Biochemist: The site on the PTB domain of human epidermal growth factor receptor kinase substrate 8-like protein 1 mixes hydrophobic side chains, charged groups and exposed backbone. How does a nanobody cover the greasy parts while satisfying the polar ones?

The target is: QYPVNHLVTFCLGEDDGVHTVEDASRKLAVMDSQGRVWAQEMLLRVSPDHVTLLDPASKEELESYPLGAIVRCDAVMPPGRSRSLLLLVCQEPERAQPDVHFFQGLRLGAELIREDIQGALHNYRSGRGE

The starting nanobody is: QVQLQESGGGLVQAGGSLRLSCTTSGFTLSNRAMSWFRQAPGEEREFVGAINHNGDSTDYADSVKGRFTISRDNAKNTFYLQMNSLKTEDTAVYYCARILGGSPGGRADVWGQGTQVTVSS

Here is the predicted structure of the unmutated complex.
Amino acid sequence: QYPVNHLVTFCLGEDDGVHTVEDASRKLAVMDSQGRVWAQEMLLRVSPDHVTLLDPASKEELESYPLGAIVRCDAVMPPGRSRSLLLLVCQEPERAQPDVHFFQGLRLGAELIREDIQGALHNYRSGRGE
Amino acid sequence: QVQLQESGGGLVQAGGSLRLSCTTSGFTLSNRAMSWFRQAPGEEREFVGAINHNGDSTDYADSVKGRFTISRDNAKNTFYLQMNSLKTEDTAVYYCARILGGSPGGRADVWGQGTQVTVSS
Repeated sequence: QYPVNHLVTFCLGEDDGVHTVEDASRKLAVMDSQGRVWAQEMLLRVSPDHVTLLDPASKEELESYPLGAIVRCDAVMPPGRSRSLLLLVCQEPERAQPDVHFFQGLRLGAELIREDIQGALHNYRSGRGE
Repeated sequence: QVQLQESGGGLVQAGGSLRLSCTTSGFTLSNRAMSWFRQAPGEEREFVGAINHNGDSTDYADSVKGRFTISRDNAKNTFYLQMNSLKTEDTAVYYCARILGGSPGGRADVWGQGTQVTVSS
């Protein structure tokens, strides 16, 4: 489990001016400079089938992203930040547009969390015989 | 089932006040940010304001700053929108929404059914 701050989630293509990951990073930087990013601490858990966000105190599941829906997992450095952020792009089958989620690692950096998730994605796809 | 239910809408004269409530069920309210939106006929849904998960920060659209106040009562699973000094341009259907990630510009993942507010001159 990784302690993280969830910073923001955008819907690509529905938010005004947010059509790409680059647009989302720029919008985050603007919101950040305005003090409009309300970080919420969570625990990020990587499992064989999901990436799951939990409340640190209660351990209640807040969000869960099926590995089959994760289309991009990167570490990025938007303008105005001195540390990389974890970026997840999720495309659920029932949604018209993907979501992009930004997290800040609190103890371990975004690169290590990205590597763990990429390893889980690799195993997930190998286990399906593809 | 996650549900949001707005109440408290109605007809009010310009300059008046109205308090909307959003009752929640099916999730732990104290770890979620919440927002109010509104939609006038023929218009896009407009952000009104938001409150973070523990209630210590709020944000408001410029058009309502100083007139509207968002608050929460986590023990009652309820959020409120206190609307003062109402104007005819505040006429809309008001929606409460649960936001993913807590930022005011963030994605809403659950919406209520809406409650009509009509402000007459």

Structural biologist: All the structures and outcomes here are computed rather than measured. Numbering is sequential along each chain, with no antibody scheme. At the start, the binder's CDR1 lies by target E60 and L62, CDR2 covers target W38, and CDR3 follows the target strand from H6 to C11.

Biochemist: Does the CDR3 variant G101I, R107D, D109N weaken or strengthen the association?

Structural biologist: It probably weakens it, by prediction, so the start remains the running best. Binder I101 gains packing against target H6, M42, L62 and E63. Binder D107 forms a salt bridge with target R95, but loses the backbone hydrogen bond to T9 and faces the acids E14 and D99. Binder N109 only grazes target E63. Repulsion may contribute, but no substitution is isolated.

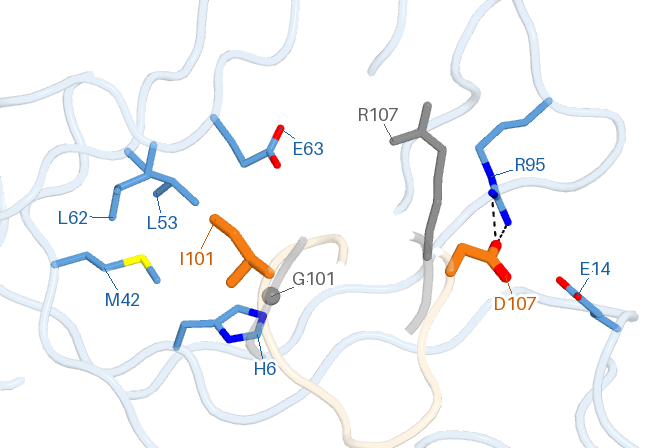
R107D and G101I near target H6, M42, E14 and R95, with the old binder overlaid on the new pose, old side chains gray, new ones orange and target residues blue. In every panel, a dashed line is a polar contact in that particular model; some don't hold up in repeat predictions, and the text doesn't count them.

Biochemist: How does R107W alone alter the interaction?

Structural biologist: It leaves the predicted interaction about the same and is not kept. The binder's arginine bonds to the backbone of target T9 and pairs with D99, but sits near the positive R95. Tryptophan instead rests against target C11 and E14. Packing and relief from repulsion may offset the lost bonds.

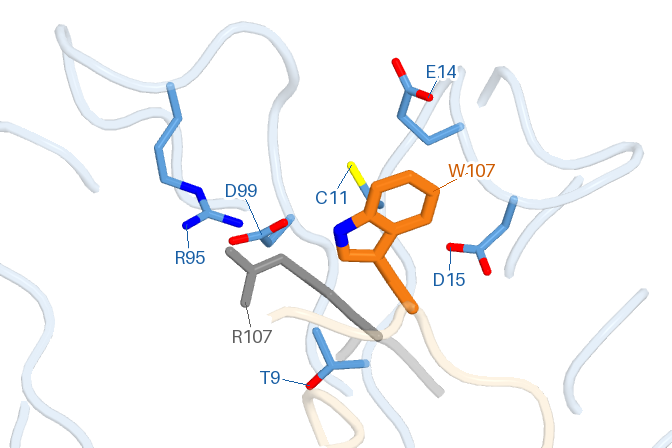
R107W beside target T9, C11, E14, R95 and D99.

Biochemist: Is it correct to say that T28R with T58S outperforms the running best?

Structural biologist: No, predicted performance is on par, and neither is kept. In CDR1, binder R28 turns a hydrogen bond with target E60 into a salt bridge, while position 58 in CDR2 still only brushes target W38. The cost of stripping water from the charges may cancel their attraction.

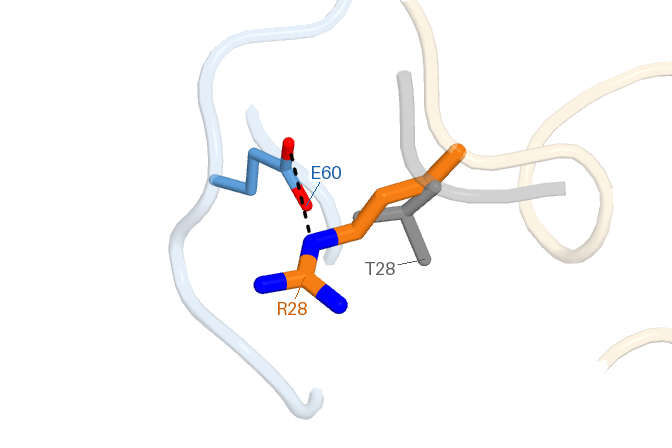
T28R beside target E60.

Biochemist: Any binding benefit from T28Y, A50M and S103Y?

Structural biologist: None, the set is a predicted liability. Binder Y28 lies against target S58 and E60, and M50 in CDR2 keeps contact with target W38. In CDR3, S103 hydrogen-bonds to the backbone of target L7 and W38. Tyrosine gives that up to reach target F10, M31 and D15, and binder D59 loses its salt bridge with target R36. The ring may be too bulky for the loop's original fit.

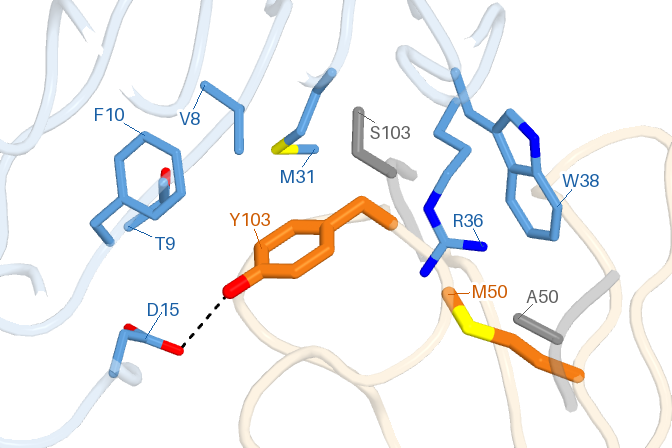
S103Y and A50M among target V8, F10, D15, M31 and W38.

Biochemist: Describe the change in predicted affinity from T28V with H53S.

Structural biologist: Predicted affinity holds steady, so the start stays. Binder V28 still meets target E60, through packing and a backbone hydrogen bond. In CDR2, S53 loses the histidine's contact with target Q40, while binder N31 gains hydrogen bonds to target S58 and E60. These changes may balance, or each may matter little.

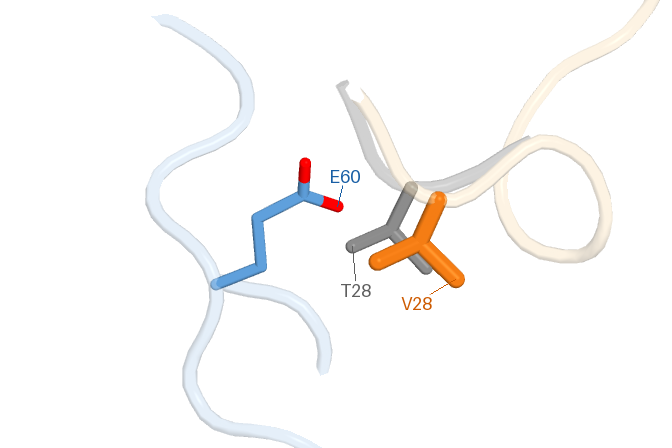
T28V beside target E60.

Biochemist: Does H53R weaken or strengthen the association?

Structural biologist: It does neither in the predictions, and histidine stays. Both side chains lean on target Q40, which is neutral and offers arginine no charge to pair with. The position seems tolerant.

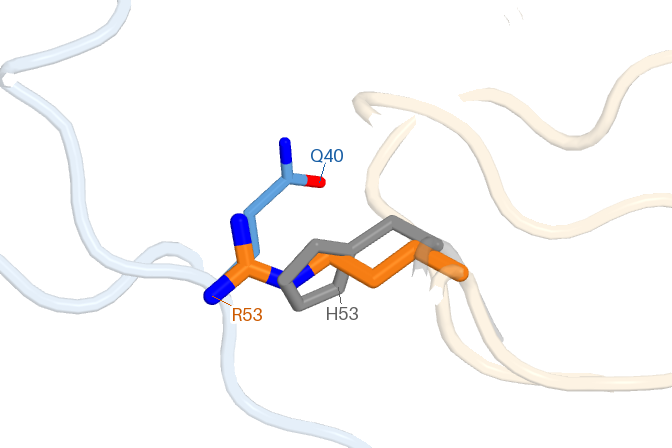
H53R beside target Q40.

Biochemist: How does N31L in CDR1 alter the interaction?

Structural biologist: The predicted interaction is enhanced, and this becomes the running best. Leucine preserves the backbone hydrogen bond to target Q40 and the packing against D55 and L62, and adds packing against E60. That bond needs no side-chain amide, so a hydrocarbon of similar size plausibly fills the space with less cost in shedding water.

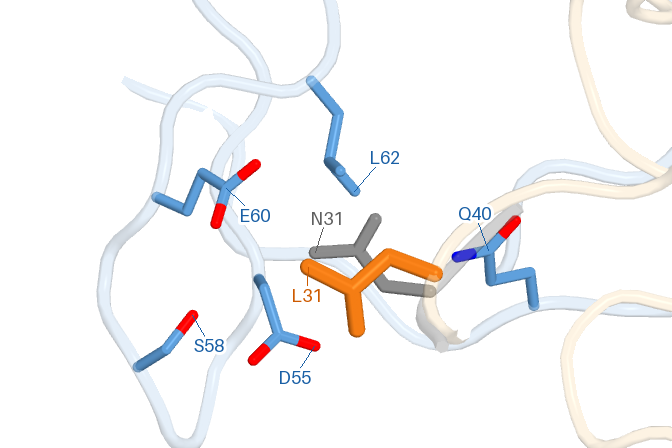
N31L among target Q40, D55, E60 and L62.

Biochemist: On that background, is it correct that D109A outperforms the running best?

Structural biologist: No, it is predicted to underperform and is dropped. Alanine removes a CDR3 acid from beside target E63, which looks helpful on charge alone. Yet binder S103 loses both hydrogen bonds to the target backbone, and binder R107 loses contact with target C11. Position 109 may help hold the loop's shape.

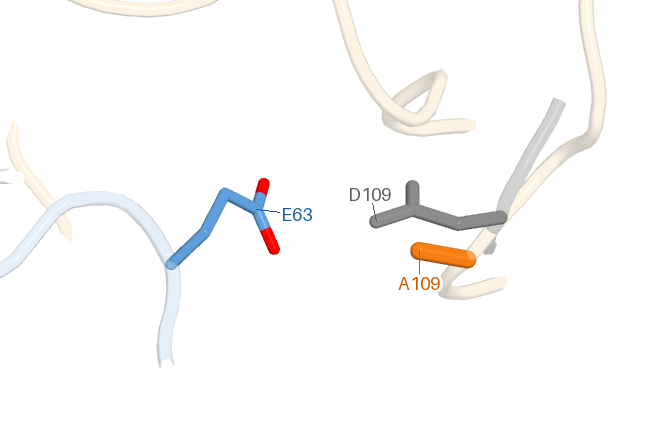
D109A near target E63.

Biochemist: Any binding benefit from R32Y with S57R?

Structural biologist: Yes, a predicted benefit, and both are carried forward. In CDR1, Y32 gives up the salt bridge to target E63 but still lies against L62 and bonds to its backbone. In CDR2, R57 contacts target W38 as serine does, though its long chain and flat guanidinium could cover more of the ring. This pair alone cannot apportion the credit.

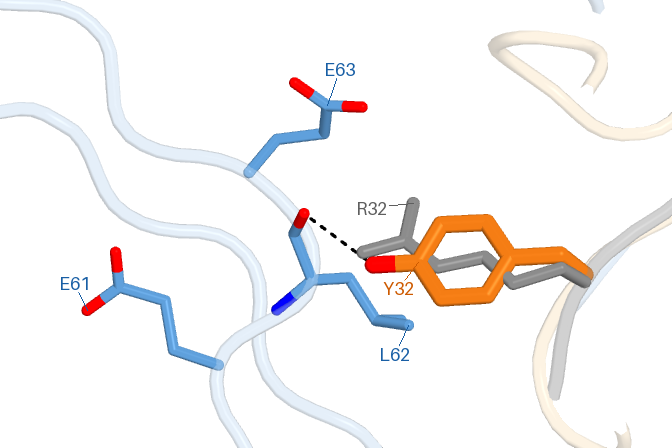
R32Y beside target E61, L62 and E63.

Biochemist: What happens to predicted affinity with L31P, I51M and S103I?

Structural biologist: Predicted affinity falls sharply. Binder P31 keeps the bond to target Q40 but loses contact with E60, and neighboring binder T28 and Y32 lose their hydrogen bonds. Binder I103 touches target H6, V8 and T9 but has no hydroxyl for the backbone, while M51 in CDR2 hardly reaches the target. Disturbing two loops at once may explain the size of the fall.

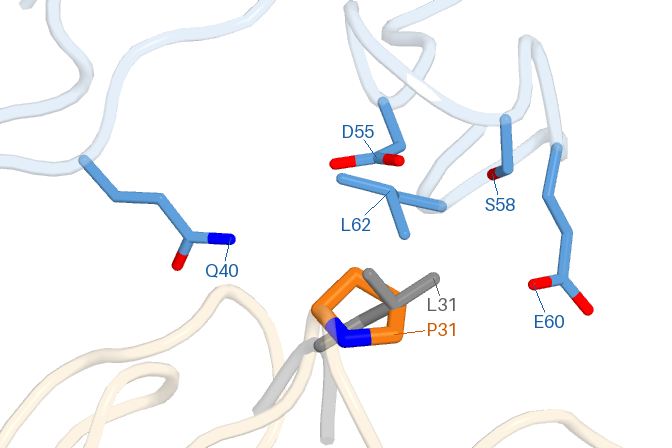
L31P among target Q40, D55, E60 and L62.

Biochemist: Does the L29F, A108P, D109E variant weaken or strengthen the association?

Structural biologist: It weakens the modelled association and is dropped. Neither binder position 29 in CDR1 nor 108 in CDR3 has a lasting target contact before or after, and E109 remains near the like charge of target E63. Binder L100 moves from target T9 to H6 and M42. The contacts don't clearly explain the loss.

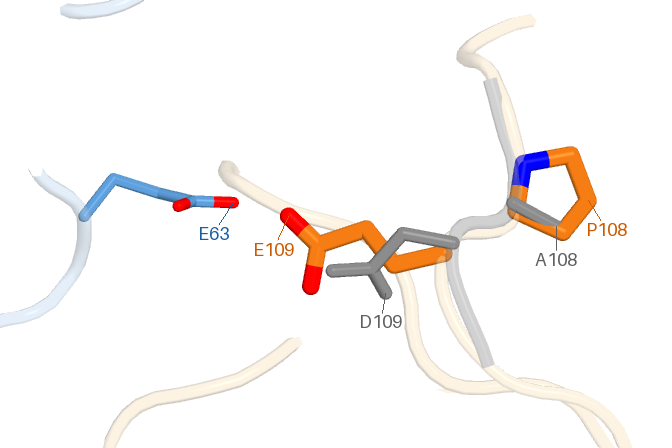
D109E and A108P near target E63.

Biochemist: How do S103A and G105I in CDR3 alter the interaction?

Structural biologist: The predicted interaction is diminished. Binder A103 still touches target V8 but cannot make serine's hydrogen bonds. Binder I105 settles against target R36, while binder P104 loses that contact. Either the missing hydroxyl or the loss of glycine's flexibility could be responsible.

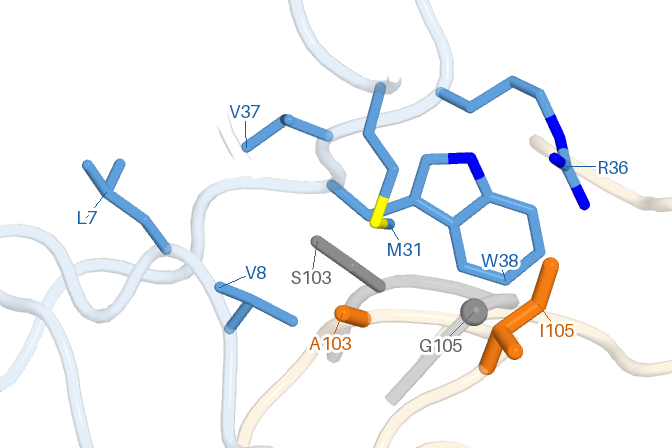
S103A and G105I among target L7, V8, R36 and W38.

Biochemist: Is it correct that the reversion R57S outperforms the running best?

Structural biologist: No, it underperforms in the predictions, so R57 stays. Serine still touches target W38, but this single substitution shows that arginine contributes when binder Y32 is present. Broader coverage of the indole or a cation–π attraction is a reasonable inference.

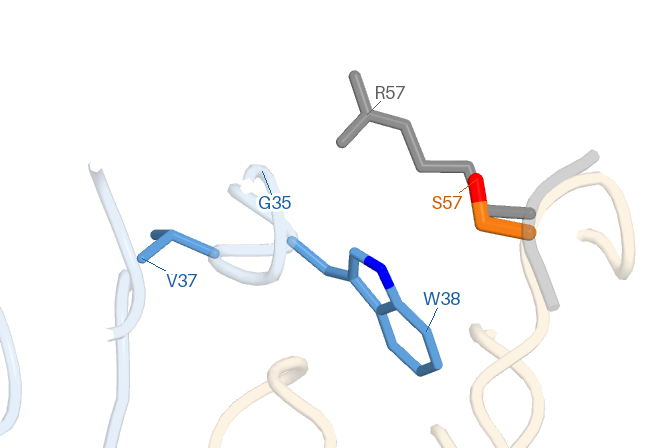
R57S beside target G35, V37 and W38.

Biochemist: Any binding benefit from A33L, A108P and D109E?

Structural biologist: Yes, a slight predicted benefit, and all three join the running best. In CDR1, L33 reaches target W38, which alanine does not steadily touch, although binder A50 and S103 lose their contacts with it. Binder P108 stays off the target, and E109 remains near target E63. The same CDR3 pair fares worse alongside L29F, which suggests that leucine helps here, though A33L is never tried alone.

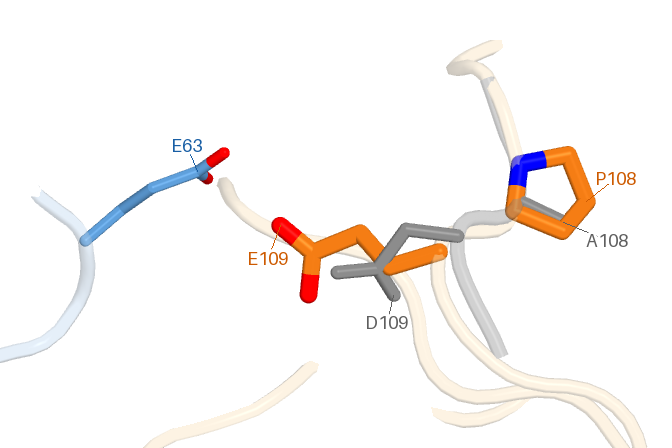
D109E and A108P near target E63.

Biochemist: Describe the change in predicted affinity from L100Y with S103Y.

Structural biologist: Predicted affinity falls steeply, and the pose shifts. In CDR3, Y100 leaves target M42 for T9 and H101. Binder Y103 again reaches target F10, M31 and D15, giving up the bond to L7. Binder R107 loses its hold on target T9 and C11. The two rings seem to make their new contacts by displacing the binder.

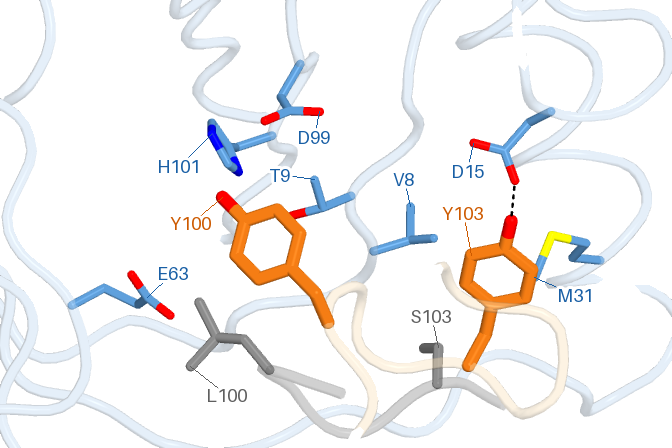
S103Y and L100Y among target V8, T9, D15, M31, E63 and H101.

Biochemist: Does R107W with E109Q weaken or strengthen the association?

Structural biologist: It does neither, as modelled, and the running best stands. Binder W107 keeps the backbone bond with target T9 and trades the D99 salt bridge for packing against F10, C11, E14 and D15. Binder Q109 removes the like charge near target E63. Again, aromatic packing appears able to stand in for charge pairing.

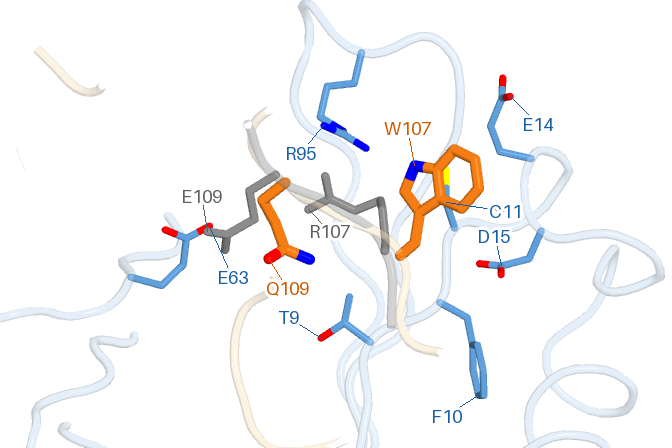
R107W and E109Q among target T9, F10, C11, E14, D15 and E63.

Biochemist: Which design is best overall?

Structural biologist: The one carrying N31L, R32Y, A33L, S57R, A108P and D109E. It is predicted to bind far better than the start, with a confidently modelled interface.

Its sequence is: QVQLQESGGGLVQAGGSLRLSCTTSGFTLSLYLMSWFRQAPGEEREFVGAINHNGDRTDYADSVKGRFTISRDNAKNTFYLQMNSLKTEDTAVYYCARILGGSPGGRPEVWGQGTQVTVSS

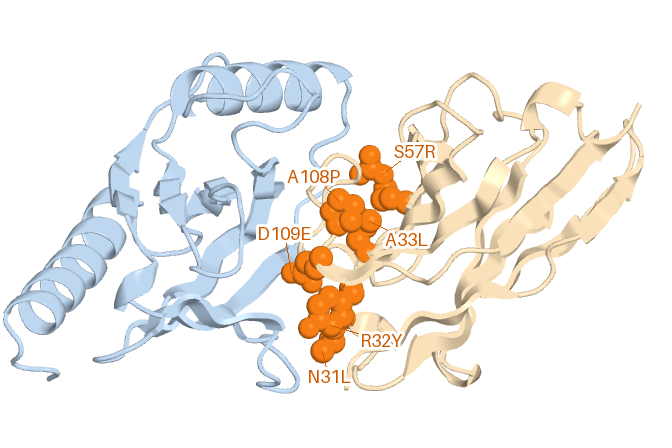
The final complex, with the target pale blue, the binder pale orange and side chains that differ from the start as orange spheres.

Biochemist: So what does this target want from a binder?

Structural biologist: The predictions favor leucine at binder position 31, against target D55, E60 and L62, and arginine at binder 57, against target W38. Single substitutions support both. Binder Y32 on target L62 and binder L33 on target W38 also fit, though their evidence comes from combinations.

In CDR3, they favor a small hydrogen-bonding serine at 103, facing the target backbone. Every variant replacing it fares worse, always alongside other substitutions. Binder 107 accepts arginine or tryptophan, and 109 accepts an acid, or perhaps glutamine, better than alanine. Binder 28 and 53 tolerate change but gain nothing from positive charge.

They disfavor combinations that put bulky residues at binder 103, tyrosine at 100, proline at 31 or, probably, an acid at 107. Added packing seems to pay when it leaves most of the existing hydrogen bonds in place.